# Reshaping a minibinder against ecotin

Ecotin is a serine protease inhibitor from Gammaproteobacteria. The site addressed here takes in ecotin's strand residues and neighbouring loops, and the binder is a 65-residue miniprotein. All structures and binding effects below are inferred by computation, not observed in experiments.

Target sequence: MLADDLKPYPTAEPGTARHVIRLPVADDETRLRVELIIGRDMEVDCNHHWFGGKFEREVVAGWGYSMFRLSDVAGPASTMMACPPDEQKRSVFVTIRLDDPFVRYNSKLPIVVYVPEAFSVRYRVWSAPAKTEQATIE

Starting binder: SFFSFYEFLYLLLGNLESKEEKDGKVILRFKYRDDKGDIEYIQIEFYEDNYERFIEKAKEYYRRR

In silico complex, binder last:
Amino acid sequence: MLADDLKPYPTAEPGTARHVIRLPVADDETRLRVELIIGRDMEVDCNHHWFGGKFEREVVAGWGYSMFRLSDVAGPASTMMACPPDEQKRSVFVTIRLDDPFVRYNSKLPIVVYVPEAFSVRYRVWSAPAKTEQATIE
Amino acid sequence: SFFSFYEFLYLLLGNLESKEEKDGKVILRFKYRDDKGDIEYIQIEFYEDNYERFIEKAKEYYRRR
């Protein structure tokens, strides 16, 4: 079954997959943000692990909608601490460090993200309280 | 503070400690002083068939600055 709201978006290039996030309608979407979390599960030791990559926002020609593409993935990178000798490796969702992982919350449009097939796209919604604070002049 | 991956890799290139090639992978190991003055050790794993492209892109970032 093909979704008509995806018609303007290209199919994924070989070796990549097209990921789609659809957000529910919310009362005040301007106070919401979507954090993209891209990564894959890996068996890791006590060190910190991450991937690097190029994350770009592209505009769909003729429509003005945005889509996102992850390319040039490198790694994993890690720290090199000595781990306790009896520590077992564990499965961790090792993420790409993105410069700007935040996307506008808009229930009227899908968030469309192309990433290499080995990777998964997760997301988290952030919310801000309606109350604001005033800065001081110093 | 964390920069783009190519900027980070560029900063590390002057601090390369070792390069290991094994089983279709290239592992680069770095020792550098962070902005707090602490010594950090990092390794980055690349596929052998695209490692040089990443190194070239990082060097191009430096030349354009």

The binder's third strand pairs with ecotin's backbone between Gly75 and Met80, while two binder helices add side-chain contacts. Each round mutates the running best, initially the starting binder.

## Round 1: E45M

Binder Glu45, in the third strand, hydrogen-bonds backbone to backbone with target Gly75 and Pro76 and rests on the proline. Should E45M be avoided?

Result: Not necessarily; it is predicted to be neutral and is not kept. Methionine retains the backbone bonds and leans on Gly75 instead, suggesting that the charge is dispensable.

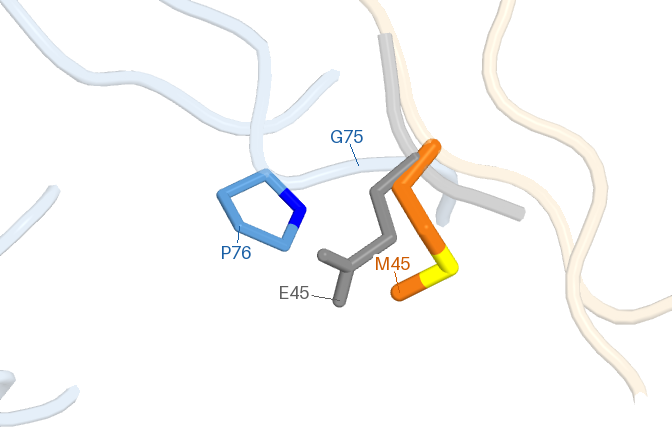
E45M beside target Gly75 and Pro76, with the old side chain gray, the new one orange and target residues blue. Throughout, dashed lines are the polar contacts of just the one model drawn; the discussion ignores those that don't recur across predictions.

## Round 2: R29K and N50Q

Binder Arg29, in the second strand, lies against target Met80, while binder loop residue Asn50 has no lasting contact. Is this variant an upgrade or a downgrade?

Result: A predicted downgrade. Lys29 still touches Met80 and Gln50 gains a hydrogen bond to target Val73's backbone, so the contacts do not explain the loss.

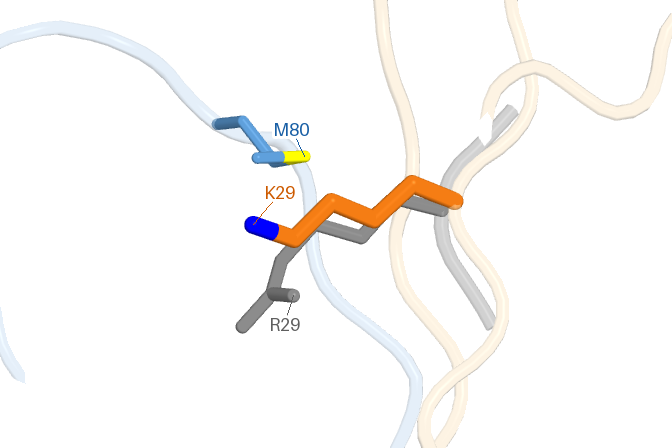
R29K beside target Met80.

## Round 3: I42K and E45Q

Binder Ile42 sits against target Trp50, and binder Glu45 pairs with ecotin's strand. Would this variant bind better or worse than the running best?

Result: Much worse, by prediction, with no reliable bound structure. Lysine may disrupt a hydrophobic contact, but its effect cannot be separated from glutamine's.

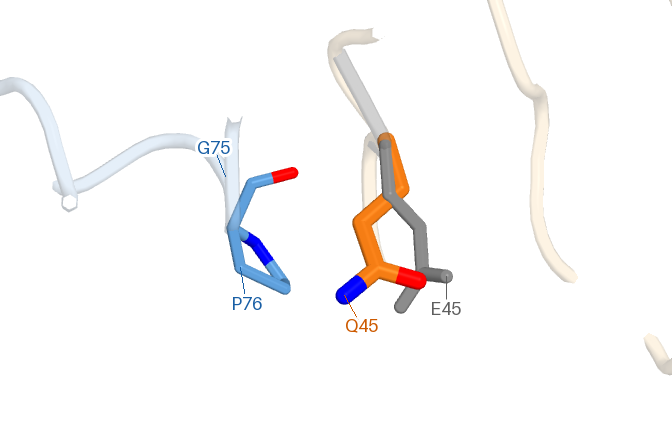
E45Q laid onto the earlier design's pose, beside target Gly75 and Pro76.

## Round 4: F46Y

Binder Phe46, in the third strand, covers target Ala74. Should F46Y be avoided?

Result: Yes, predicted binding drops. Tyrosine keeps the contact, but its hydroxyl finds no hydrogen-bond partner on ecotin and may suit this nonpolar spot poorly.

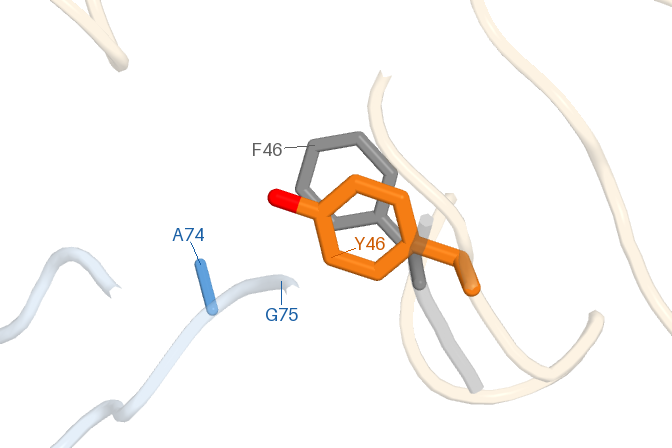
F46Y beside target Ala74 and Gly75.

## Round 5: I44E

Binder Ile44, midway along the pairing strand, touches target Ala77. For binding, is I44E an upgrade or a downgrade?

Result: A large predicted downgrade, leaving the binder's placement uncertain. Burying a charge against alanine is probably costly, and glutamate favors strands less than isoleucine does.

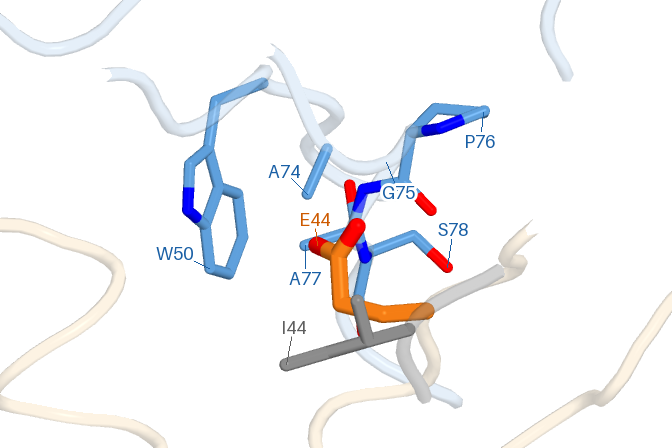
I44E laid onto the earlier design's pose, near target Trp50 and Ala74 through Ser78.

## Round 6: R29A and F54W

Binder Arg29 touches target Met80, and binder Phe54, in the second helix, lies over target Asp72, Val73 and Ala74. Would this variant bind better or worse?

Result: Worse, as modelled. Ala29 loses Met80. Trp54 reaches target Gly52 and Gly53 and hydrogen-bonds to Asp72's backbone, while binder Tyr6 loses its bond to Asp72. Lost packing or a crowding ring could be responsible.

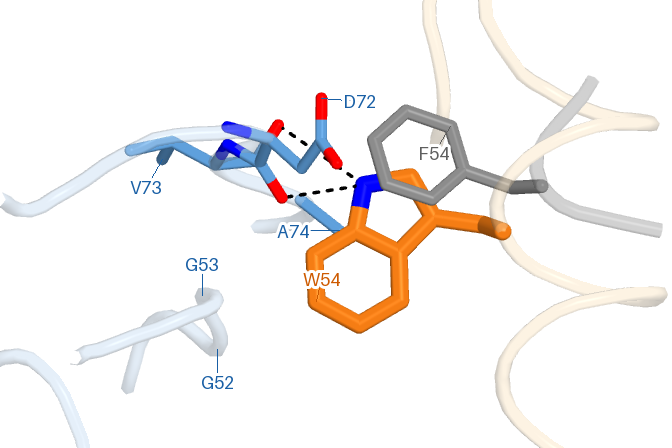
F54W among target Gly52, Gly53, Asp72, Val73 and Ala74.

## Round 7: Q43H

Binder Gln43, in the third strand, pairs with target Ser78's backbone and lies against target Met80. Should Q43H be avoided?

Result: Yes, predicted binding falls sharply, and no dependable complex emerges. A rigid ring may fit beside the methionine less readily than a flexible chain.

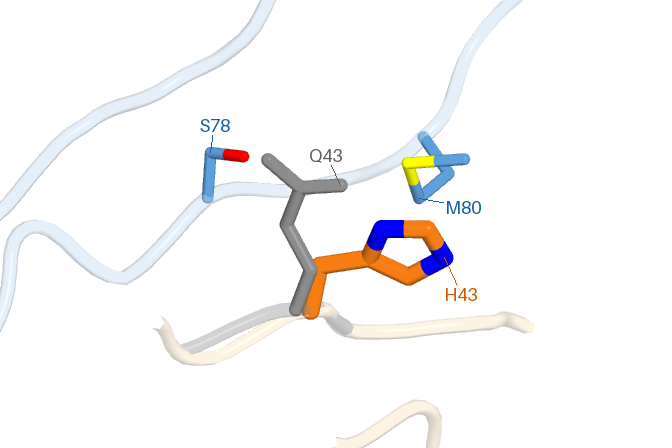
Q43H beside target Ser78 and Met80.

## Round 8: Q43L and F54N

Binder Gln43 meets target Ser78 and Met80, and binder Phe54 covers target Asp72 through Ala74. Is this variant an upgrade or a downgrade?

Result: A large predicted upgrade, and the new running best. Leu43 keeps glutamine's contacts, while Asn54 trades ring packing for a hydrogen bond to Asp72's backbone. Binder Tyr6 moves from Asp72 to target Gly53 and the backbone of target Lys54. Binder Asn50 settles against Asp72, and binder Lys57 loses its salt bridge there. Removing the ring may allow a closer fit, though this round cannot divide the credit.

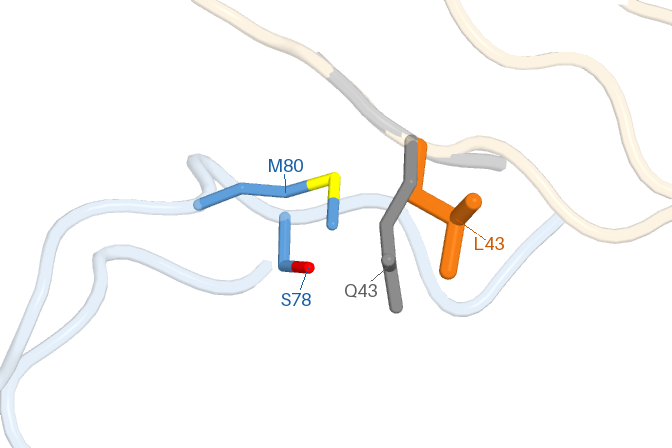
Q43L beside target Ser78 and Met80.

## Round 9: N50Q

Binder Asn50 now touches target Asp72 and hydrogen-bonds to target Val73's backbone. Would N50Q bind better or worse than the running best?

Result: Far worse, by prediction, with no trustworthy placement. Glutamine reached Val73 in round 2, but its extra length may not fit the rearranged interface.

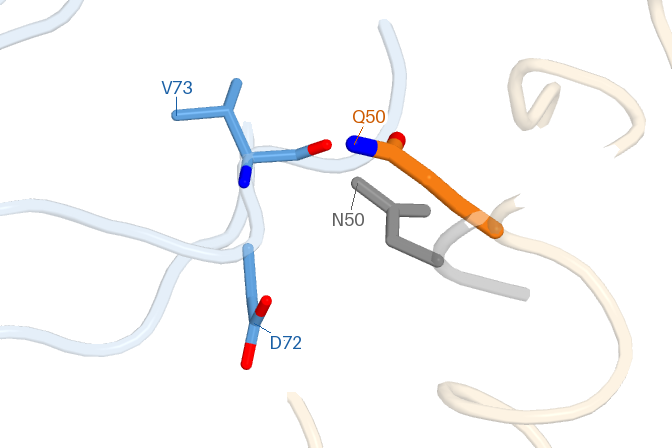
N50Q beside target Asp72 and Val73.

## Round 10: F3N

Binder Phe3, in the opening loop, only grazes target Arg97. Should F3N be avoided?

Result: Not necessarily; predicted binding holds steady, and the running best stays. Asparagine merely brushes target Leu98 and Asp99, so this position seems peripheral.

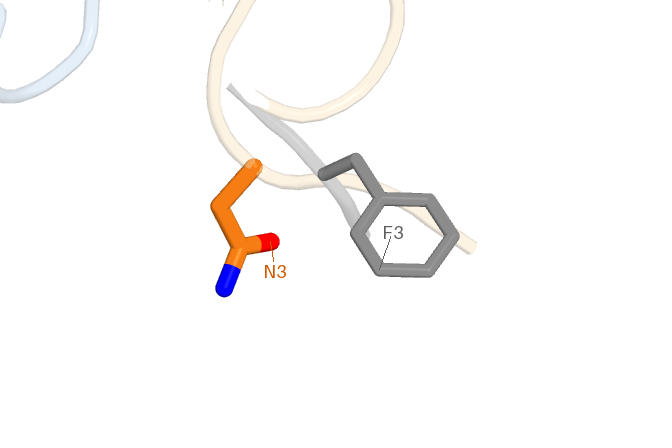
F3N, with no target residue near enough to draw.

## Round 11: F46V

Binder Phe46 still covers target Ala74. Is F46V an upgrade or a downgrade?

Result: A steep predicted downgrade, without a convincing bound structure. Valine is probably too short to fill the space. With round 4, this suggests a need for a large, fully nonpolar side chain.

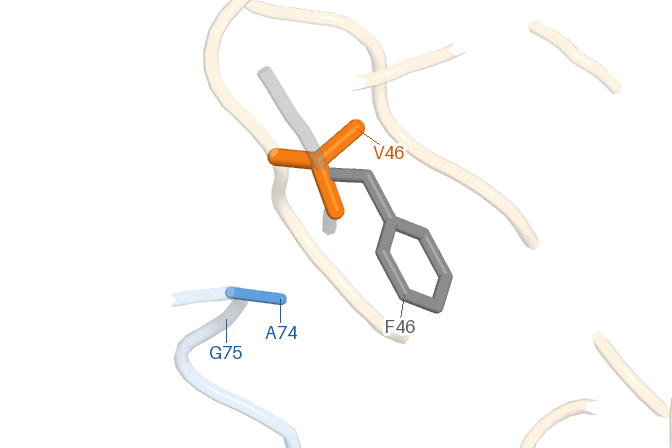
F46V beside target Ala74 and Gly75.

## Round 12: R53I and N54S

In the second helix, binder Arg53 forms a salt bridge with target Asp72, and binder Asn54 bonds to that residue's backbone. Would this variant bind better or worse?

Result: Much worse, as computed, and its position on ecotin is unresolved. Isoleucine cannot form a salt bridge and serine may not reach the backbone; either could explain the loss.

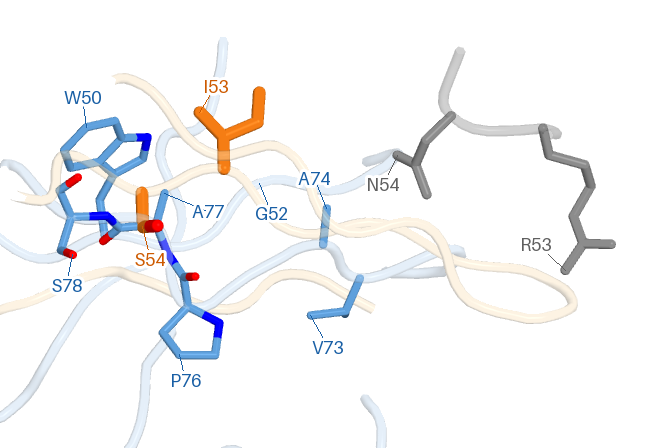
R53I and N54S laid onto the earlier design's pose, near target Trp50, Gly52, Val73, Ala74 and Pro76 through Ser78.

## Round 13: L43R

Binder Leu43 pairs with target Ser78 and rests on target Met80. Should L43R be avoided?

Result: No, it boosts predicted binding and becomes the running best. The contacts are unchanged, so the reason is uncertain. Arginine may lay its long stem along Met80 while keeping its polar tip in water.

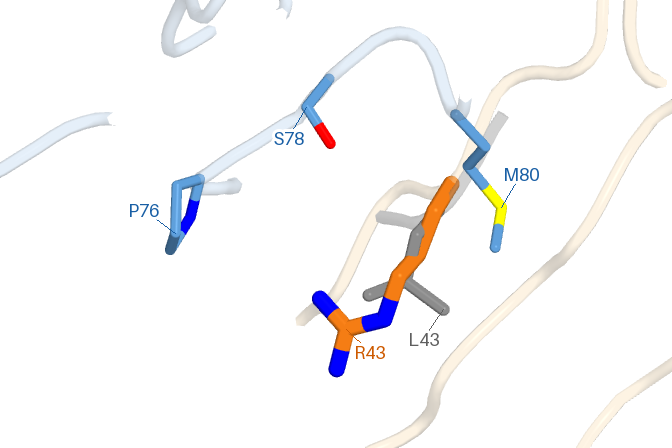
L43R beside target Pro76, Ser78 and Met80.

## Round 14: R43Q

Binder Arg43 holds the same contacts with target Ser78 and Met80. Is R43Q an upgrade or a downgrade?

Result: Neither; a predicted sideways move, so arginine stays. Glutamine preserves both contacts, suggesting that positive charge is unnecessary. This variant differs from the start only by F54N, which identifies that mutation as the main source of the predicted gain.

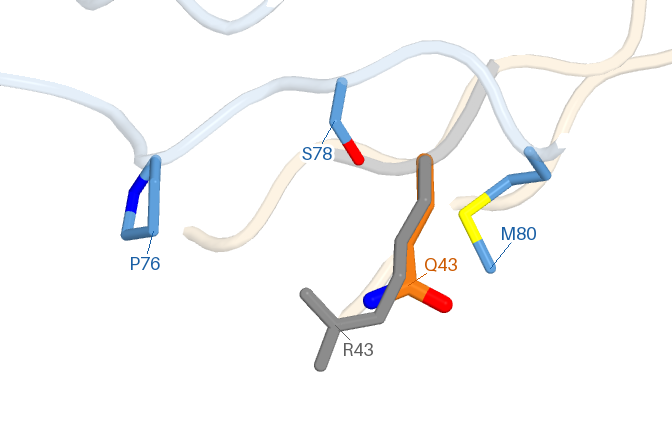
R43Q beside target Pro76, Ser78 and Met80.

## Round 15: R43T

Binder Arg43 again starts against target Ser78 and Met80. Would R43T bind better or worse than the running best?

Result: Worse, by prediction. Both contacts survive, but short, branched threonine may cover the methionine less well than arginine or glutamine.

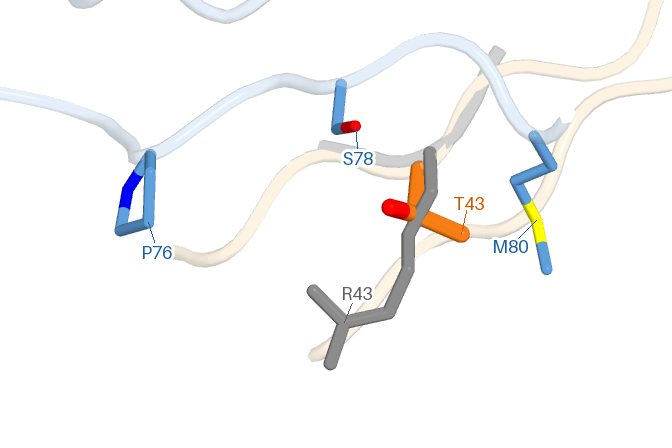
R43T beside target Pro76, Ser78 and Met80.

## Round 16: Y41R and I44E

Binder Tyr41 pairs with target Met80's backbone, and binder Ile44 touches target Ala77. Should this pair be avoided?

Result: Yes, predicted binding drops heavily, and no credible complex forms. I44E alone had a similar effect in round 5, so little can be concluded about Y41R.

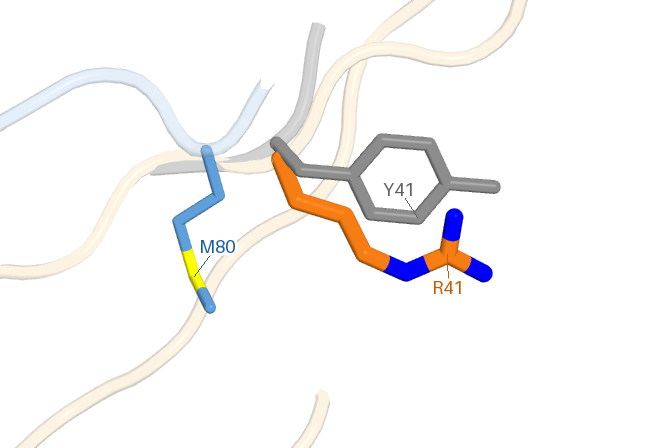
Y41R laid onto the earlier design's pose, beside target Met80.

## The final design

The best design comes from round 13 and carries Q43R and F54N. It is predicted to bind far better than the start, with a confidently modelled interface.

Final binder: SFFSFYEFLYLLLGNLESKEEKDGKVILRFKYRDDKGDIEYIRIEFYEDNYERNIEKAKEYYRRR

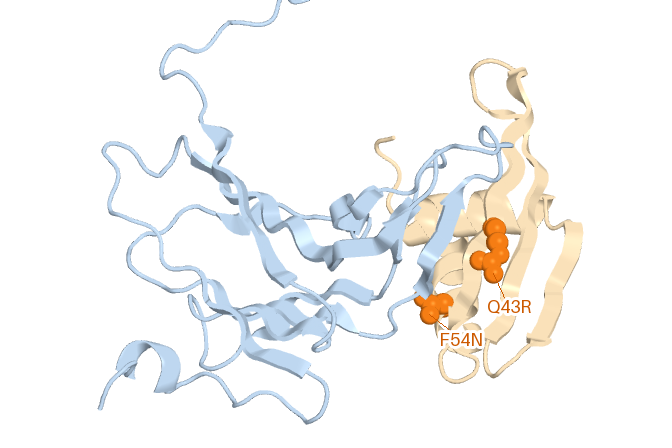
The final complex, with ecotin pale blue, the binder pale orange and side chains that differ from the start as orange spheres.

## What ecotin wants from a binder

The predictions favor a strand whose positions 41, 43 and 45 pair with ecotin's backbone, with hydrophobic side chains between and beside them: binder Ile42, Ile44 and Phe46 against target Trp50, Ala77 and Ala74. Binder Phe5 and Phe8 also cover Trp50, though neither is tested. Binder position 43 does best with a long, unbranched, polar-tipped arginine or glutamine beside target Met80.

Around target Asp72 and Val73, the predictions favor compact asparagines at binder positions 50 and 54, alongside binder Arg53's salt bridge. Binder positions 3 and 45 each tolerate a substitution.

They disfavor glutamate at binder position 44, valine or tyrosine at 46, histidine or threonine at 43, glutamine at 50 and a bulky ring at 54.